# Side-chain chemistry of a minibinder against GrpE

The target is bacterial GrpE, the nucleotide exchange factor for the chaperone DnaK. Its site is largely helical, with a nonpolar patch of methionine, phenylalanine and glycine bordered by charged residues.

Target sequence: MSNEEIDNTEVEDLEPEVEITEDPTALLEDARNKADEHWNELLRAKAEMENLRRRQARDLENAHKHALDKFVAELLPIYDSMEFGMNAATGEEASLETVRDGLEMTMKMFLSSISKFGLEQVNPENEAFDPELHQAMAMQEVEGVEPNQVITVAQKGYQFNGRLLRPAMVVVSQ

Starting binder: SRRRRVRTGRRLIRPARELFRRLARRVRRLGRSSSALRQFYIAAAEALFNILRDLADQLGPEVEEEFEELEEAFEELMDALS

Here is the predicted structure of the unmutated complex.
Amino acid sequence: MSNEEIDNTEVEDLEPEVEITEDPTALLEDARNKADEHWNELLRAKAEMENLRRRQARDLENAHKHALDKFVAELLPIYDSMEFGMNAATGEEASLETVRDGLEMTMKMFLSSISKFGLEQVNPENEAFDPELHQAMAMQEVEGVEPNQVITVAQKGYQFNGRLLRPAMVVVSQ
Amino acid sequence: SRRRRVRTGRRLIRPARELFRRLARRVRRLGRSSSALRQFYIAAAEALFNILRDLADQLGPEVEEEFEELEEAFEELMDALS
């Protein structure tokens, strides 16, 4: 079609070289075909979205299982250490000092392992009191100590990936 | 925050280094430790060191110096236990 439509109310001279005729039946058929194409595109996009949602759900479930598996595996060396410690403690060469050293290693294993998963201990000895992470049990006047400092940590707190699981219970200077 | 995680990492690595050094001195003093106690210390120290190596890898270069000092103390302990 080298048809020229006059959009601006201006009159034009047209030669009888009209190559395209606007047939109402043809225009309707073209509109139907475009509607079908858009409908099929919508259906295809919807199917792709459903596939993506299913894949995302599977990936999330697998990530949760993988993280749980890794966490449980980290517990195994800790338990093994406790078992070795119990066996060593029944030996003739056992002493309170050697058992204590083994317990200390085991406790460090626990804290280090949970830290790998984003669990952080809140143990604010000699730090400023922070009401977002700490809960004051008592106030105490201590000579030579500035007000609002943590003097004692009665119970350690814990934070997991930025969320406070429980606050540190502390005695604060006044 | 990353600064807090690094601080937590140092608070785990440094005491473990001191523990390894203290144990190495004690083991050398004892000298005639039972095979069971020696096996216990080897297994526990290796497990703790591996856990802390993984943690240091997660934290990156900001704890590299502390980890190298830990590794030195670990090797000293393992020599004492050998």

The 82-residue binder meets this site with two helices. All structures and binding effects here are computed, not measured. Each candidate is compared with the template, the best design so far, and its mutations are kept only if it improves on it.

## 1. Pro15→Glu

Pro15, in the binder's first helix, only grazes target Lys108. Pro15→Glu makes for a better predicted binder and enters the template. The glutamate lies against Lys108 and forms a salt bridge, while binder Phe40 gains contact with target Ala88. The charge pair probably helps, and removing a proline may also steady the helix.

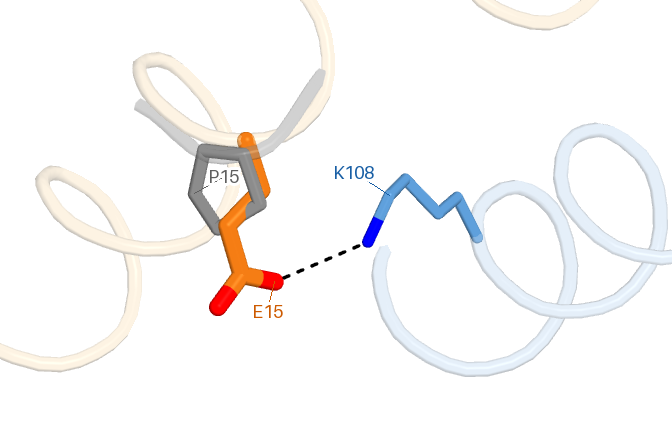
Pro15→Glu beside target Lys108, with the old side chain gray, the new one orange and target residues blue. Throughout, dashed lines are the polar contacts of just the one model drawn; the description keeps to bonds found in a majority of the models.

## 2. Ala45→Phe

Ala45, in the second helix, makes marginal contact with target Met105. Ala45→Phe is predicted to leave the binder holding on far less tightly. No reliable bound arrangement emerges, perhaps because a rigid aromatic ring cannot fit here.

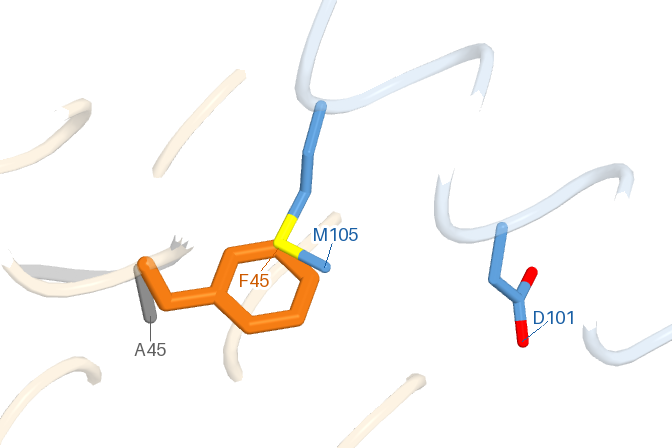
Ala45→Phe laid onto the template's pose, near target Asp101 and Met105.

## 3. Gln58→Leu

Binder Gln58 rests on target Lys116 and hydrogen-bonds to its backbone. Relative to the template, Gln58→Leu is expected to bind about the same. Leucine keeps the packing without the hydrogen bond, which suggests that the bond contributes little.

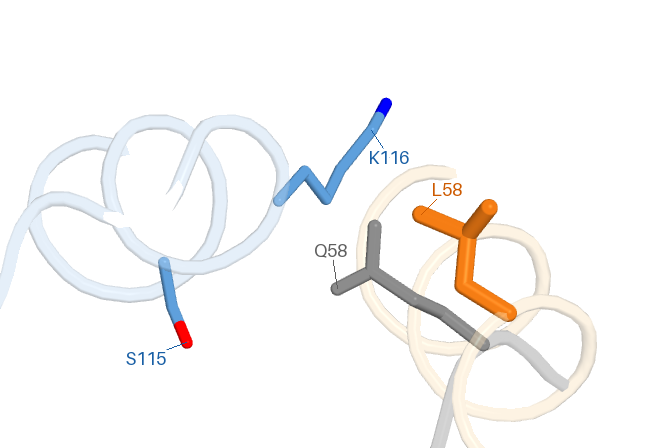
Gln58→Leu with target Ser115 and Lys116.

## 4. Arg26→Val

Arg26, in the first helix, lies along target Glu97 and forms salt bridges with it and Asp101. With Arg26→Val, the modelled complex seems more loosely bound. Valine scarcely reaches Glu97 and offers these carboxylates no polar partner, which probably explains the loss.

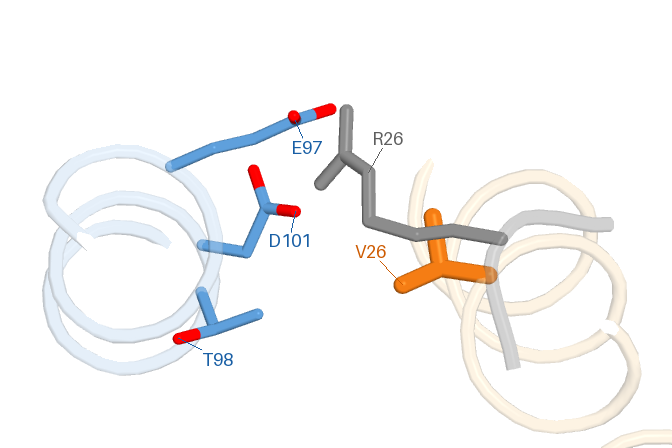
Arg26→Val with target Glu97, Thr98 and Asp101.

## 5. Phe40→Tyr and Ile51→Ser

In the second helix, Phe40 contacts target Phe84, Gly85, Ala88 and Gly102, and Ile51 contacts target Met109 and Ser112. With Phe40→Tyr and Ile51→Ser together, binding is expected to stay about level.

Tyrosine keeps the ring contacts and hydrogen-bonds to the backbone of target Leu103. Serine gives up Met109 but hydrogen-bonds to Ser112, and binder Arg4 loses its packing against target Glu120. Polar gains may offset lost packing, though the two effects cannot be separated.

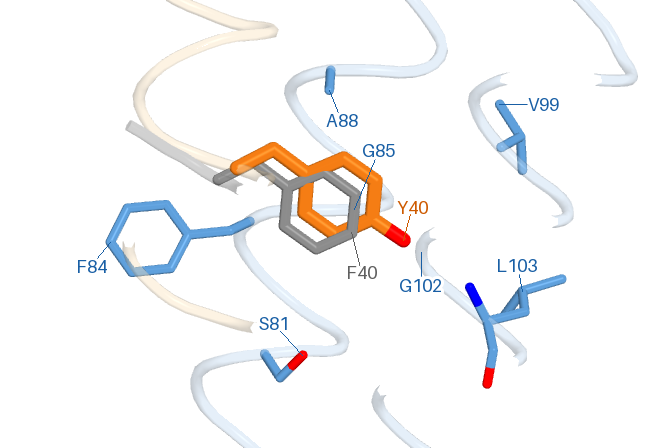
Phe40→Tyr among target residues including Phe84, Gly85, Gly102 and Leu103.

## 6. Ile51→Met

Binder Ile51 sits against target Met109 and Ser112. Ile51→Met makes for a worse predicted binder. Methionine keeps Met109 and reaches target Pro77 but leaves Ser112, and binder Arg26 stops packing against target Glu97. Contact with Ser112, which isoleucine and serine both provide, may matter.

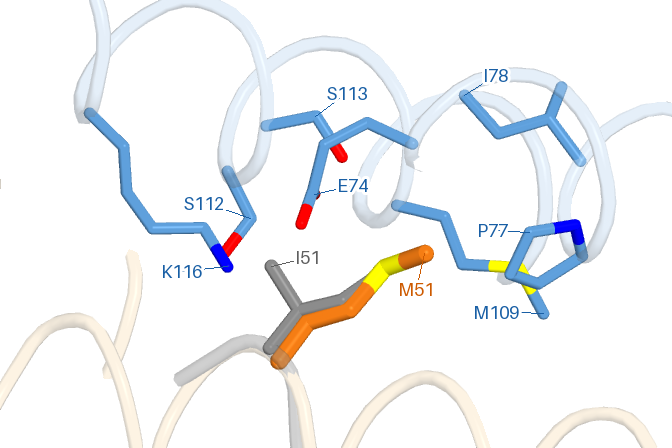
Ile51→Met near target Pro77, Met109 and Ser112.

## 7. Leu55→Asp

Leu55, in the second helix, covers target Ser115 and Lys116. Leu55→Asp is predicted to loosen binding greatly, and the complex has no dependable pose. Despite the nearby lysine, the likely problem is the cost of partly burying a carboxylate where a nonpolar side chain sat.

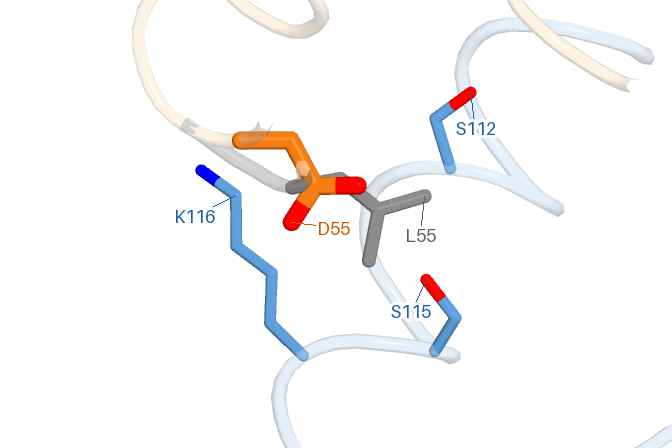
Leu55→Asp with target Ser112, Ser115 and Lys116.

## 8. Leu23→Val

Leu23, in the first helix, touches target Asp101 and Met105. Leu23→Val is expected to bind better than the template and is carried forward. Valine retains only Asp101, but binder Phe20 now reaches target Met105, Tyr41 reaches target Gly102, and Ile51 reaches target Ser113. The smaller side chain may let both helices settle more closely.

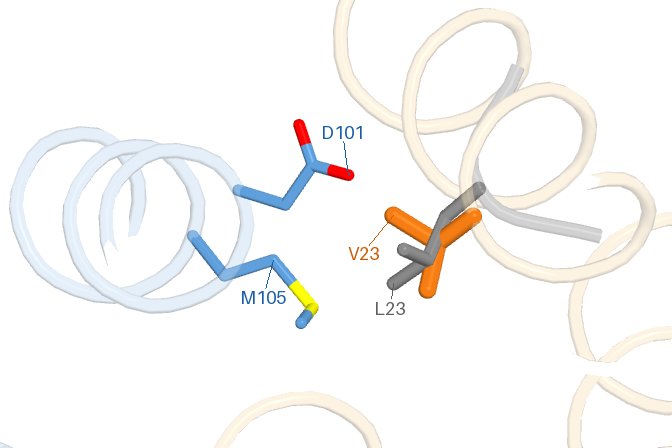
Leu23→Val with target Asp101 and Met105.

## 9. Leu19→Ala and Gln58→Ala

Binder Leu19 spans target Glu104, Met105 and Lys108, while Gln58 holds target Lys116. With Leu19→Ala and Gln58→Ala, the modelled complex seems looser.

Ala19 keeps only Lys108, and Ala58 makes no lasting contact. Binder Leu12, Ile51 and Leu55 also lose target Leu111, Ser113 and Ser115, respectively. Reduced packing is a plausible cause, but neither mutation is tested alone.

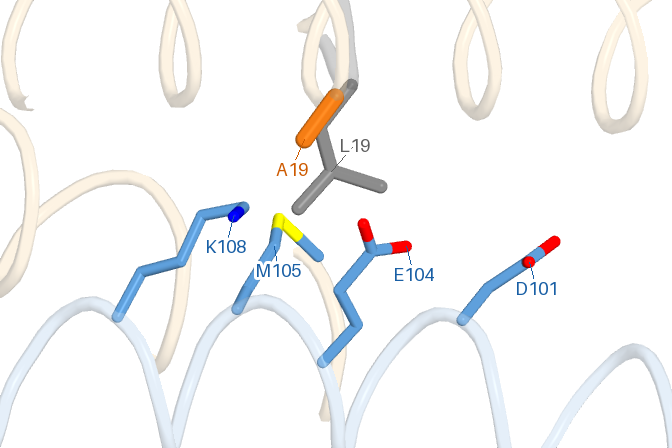
Leu19→Ala with target Asp101, Glu104, Met105 and Lys108.

## 10. Ala44→Phe

Ala44, in the second helix, lies against target Met105. With Ala44→Phe, binding is expected to fall sharply. The ring adds target Ser81, Phe84 and Gly102, and a few contacts appear elsewhere, but binder Leu37, Gln39 and Phe40 lose target Thr98, Phe84 and Gly85, respectively. It probably acts as a wedge in a closely fitted region.

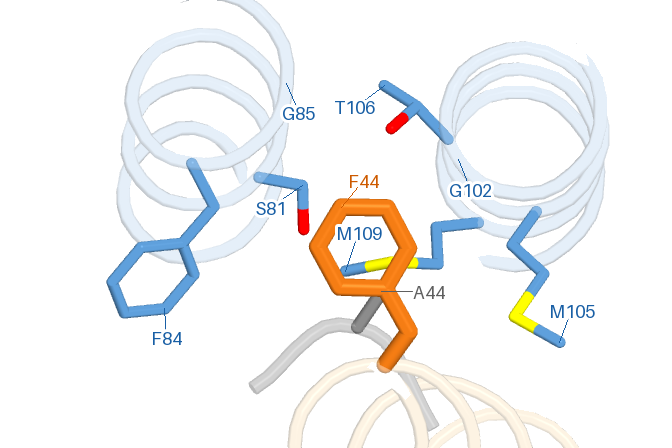
Ala44→Phe among target residues including Ser81, Phe84, Gly102 and Met105.

## 11. Phe40→Trp and Ala43→Tyr

Binder Phe40 lies among target Phe84, Gly85, Ala88 and Gly102, and Ala43, a turn away, touches Phe84. Together, Phe40→Trp and Ala43→Tyr make for a better predicted binder, and both join the template.

Tryptophan keeps the old contacts, adds target Ser81, Val99 and Leu103, and hydrogen-bonds to the side chain and backbone of Ser81. Tyrosine covers target Pro77, Asp80, Ser81 and Phe84, hydrogen-bonding to Asp80. Both rings appear to fill available space while finding polar partners, and either or both could account for the gain.

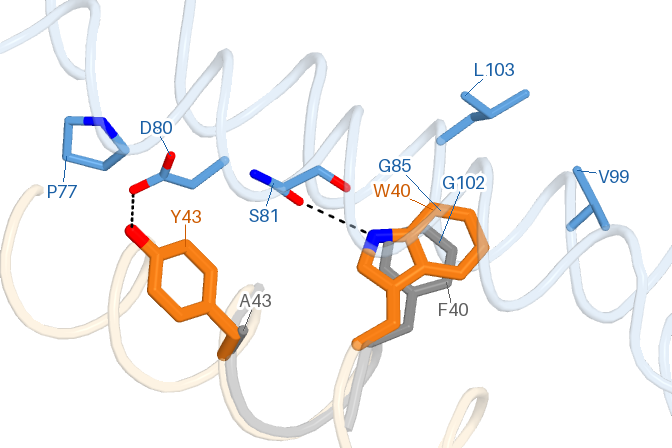
Phe40→Trp and Ala43→Tyr near target Pro77, Asp80, Ser81, Val99 and Leu103.

## 12. Arg4→Ser

Arg4, near the binder's amino terminus, lies against target Glu120 in a salt bridge and hydrogen-bonds to target Gln159. Arg4→Ser is predicted to leave binding about as tight. Serine makes just a hydrogen bond to Glu120, so the arginine's probably exposed interactions seem dispensable.

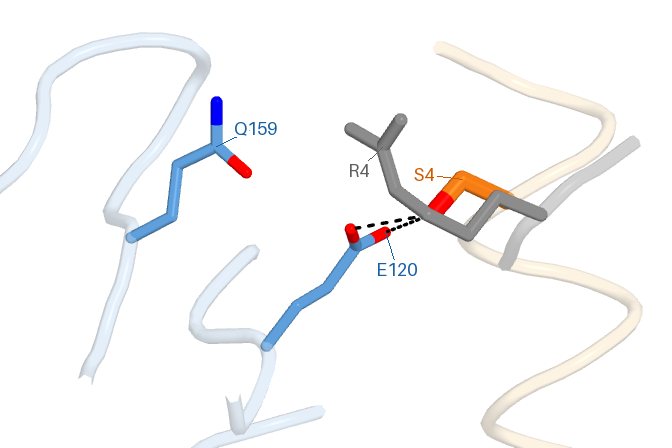
Arg4→Ser with target Glu120 and Gln159.

## 13. Asp54→Gln

Asp54, in the second helix, touches target Lys116 and pairs with its charge. Relative to the template, Asp54→Gln is expected to bind much the same. Glutamine hydrogen-bonds to the lysine, apparently an adequate substitute for the salt bridge.

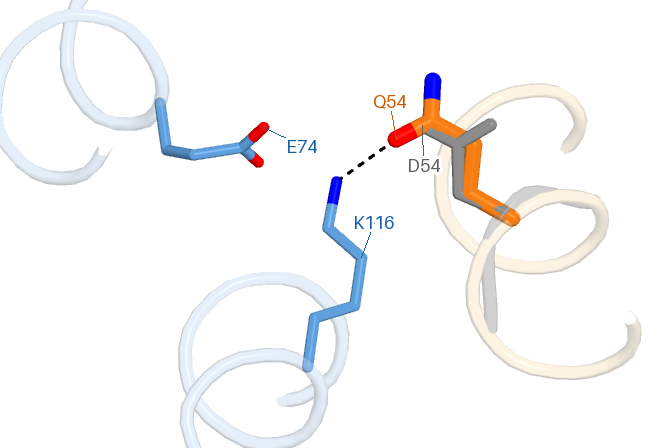
Asp54→Gln with target Glu74 and Lys116.

## 14. Tyr41→Glu

Binder Tyr41 contacts target Thr98, Gly102 and Met105, and hydrogen-bonds to the Thr98 backbone. With Tyr41→Glu, the modelled complex seems about as tightly bound. Glutamate only brushes Met105, but binder Val23 and Arg26 take up contact with Met105 and Thr98, which may compensate.

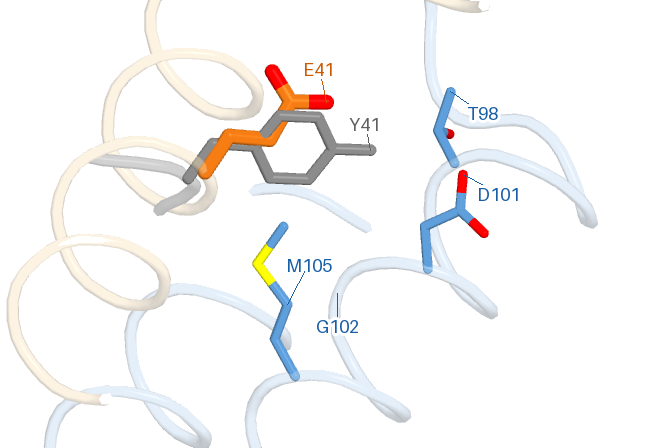
Tyr41→Glu with target Thr98, Asp101, Gly102 and Met105.

## 15. Leu12→Gln and Arg26→Asn

In the first helix, Leu12 touches target Leu111, and Arg26 pairs with target Glu97 and Asp101. With Leu12→Gln and Arg26→Asn, binding is expected to stay roughly level.

Glutamine hydrogen-bonds to target Ser115, asparagine hydrogen-bonds to both carboxylates, and binder Arg29 forms a salt bridge with Glu97. Unlike the valine candidate, this one still gives the acidic patch polar partners, a possible reason it is tolerated.

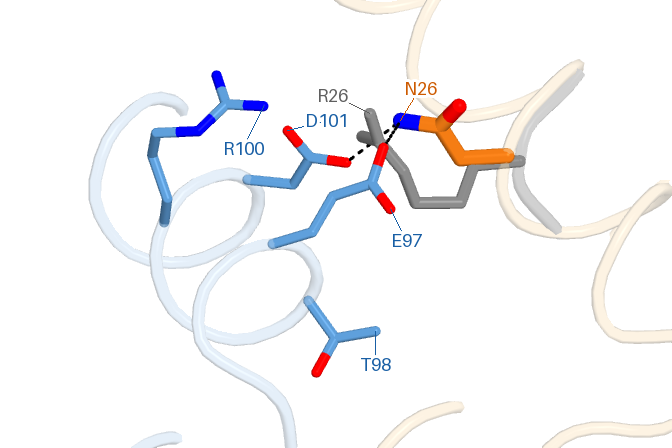
Arg26→Asn with target Glu97, Thr98, Arg100 and Asp101.

## 16. Ala45→Leu and Leu48→Phe

Binder Ala45 skims target Met105, and Leu48 rests on target Lys108 and Met109. Ala45→Leu with Leu48→Phe makes for essentially unchanged predicted binding.

Leu45 still hardly meets the target, but shows that this position can take more than alanine, at least in this pairing. Phe48 adds Met105 while binder Phe20 loses it, one of several shifts that may cancel out.

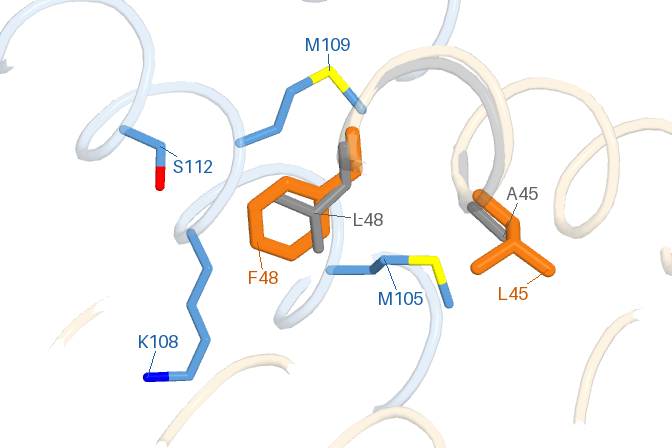
Leu48→Phe and Ala45→Leu with target Met105, Lys108, Met109 and Ser112.

## 17. Leu30→Phe

Leu30, late in the first helix, is only just within reach of target Thr98. Leu30→Phe is predicted to leave binding about as tight. The ring merely grazes target Glu97, so this position probably lies too far out to contribute.

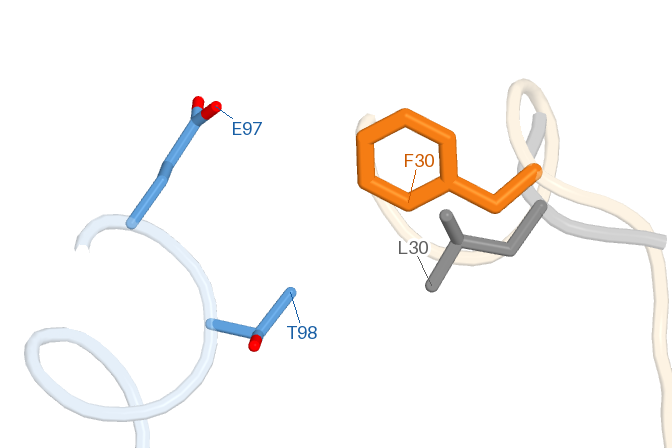
Leu30→Phe with target Glu97 and Thr98.

## 18. Gln58→Asp

Binder Gln58 leans on target Lys116 and bonds to its backbone. Gln58→Asp is expected to bind about as well as the template. Aspartate makes no persistent contact despite the nearby lysine, and some packing is lost elsewhere. The contacts do not explain why those losses cost so little.

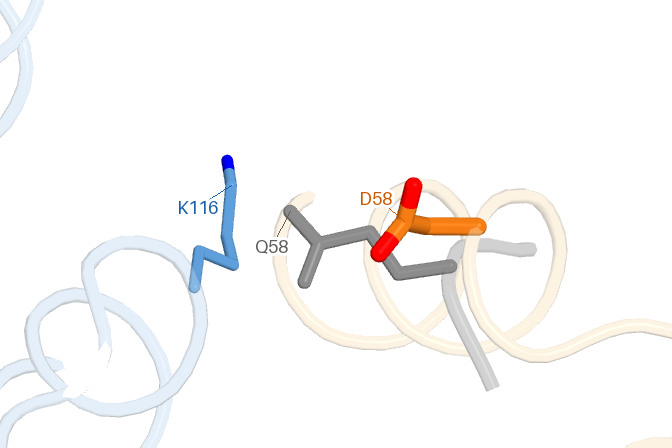
Gln58→Asp with target Lys116.

## What the predictions favor

The best design is candidate 11, which carries Pro15→Glu, Leu23→Val, Phe40→Trp and Ala43→Tyr. It is predicted to bind far better than the start, with a confidently modelled interface.

Final binder: SRRRRVRTGRRLIREARELFRRVARRVRRLGRSSSALRQWYIYAAEALFNILRDLADQLGPEVEEEFEELEEAFEELMDALS

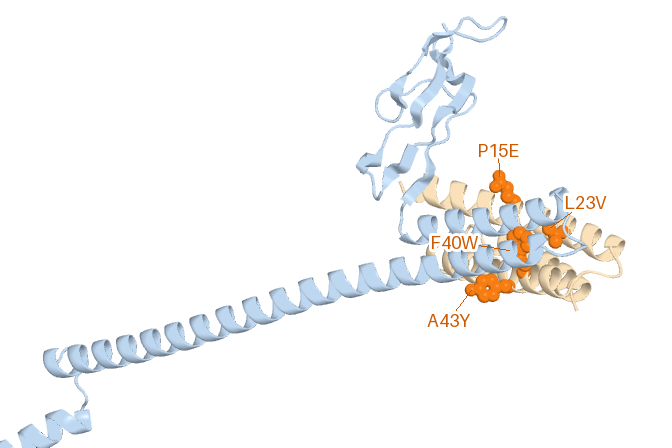
The final complex, with the target pale blue, the binder pale orange and side chains that differ from the start as orange spheres.

On the binder's second helix, the predictions favor large aromatics with hydrogen-bond donors at 40 and 43, tested as a pair, over the region around target Ser81 and Phe84. Beside them they favor a small Ala44, followed by nonpolar side chains at 48, 51 and 55 along the target helix from Lys108 to Lys116.

On the first helix, they favor glutamate at 15 opposite target Lys108, a compact valine at 23, and a polar partner at 26 for target Glu97 and Asp101. Leu19 is probably worth keeping too. Binder positions 4, 30, 41, 54 and 58 tolerate the single mutations tried.

The changes to avoid in the binder, by these predictions, are phenylalanine at 44 or 45, aspartate at 55, methionine at 51 and valine at 26.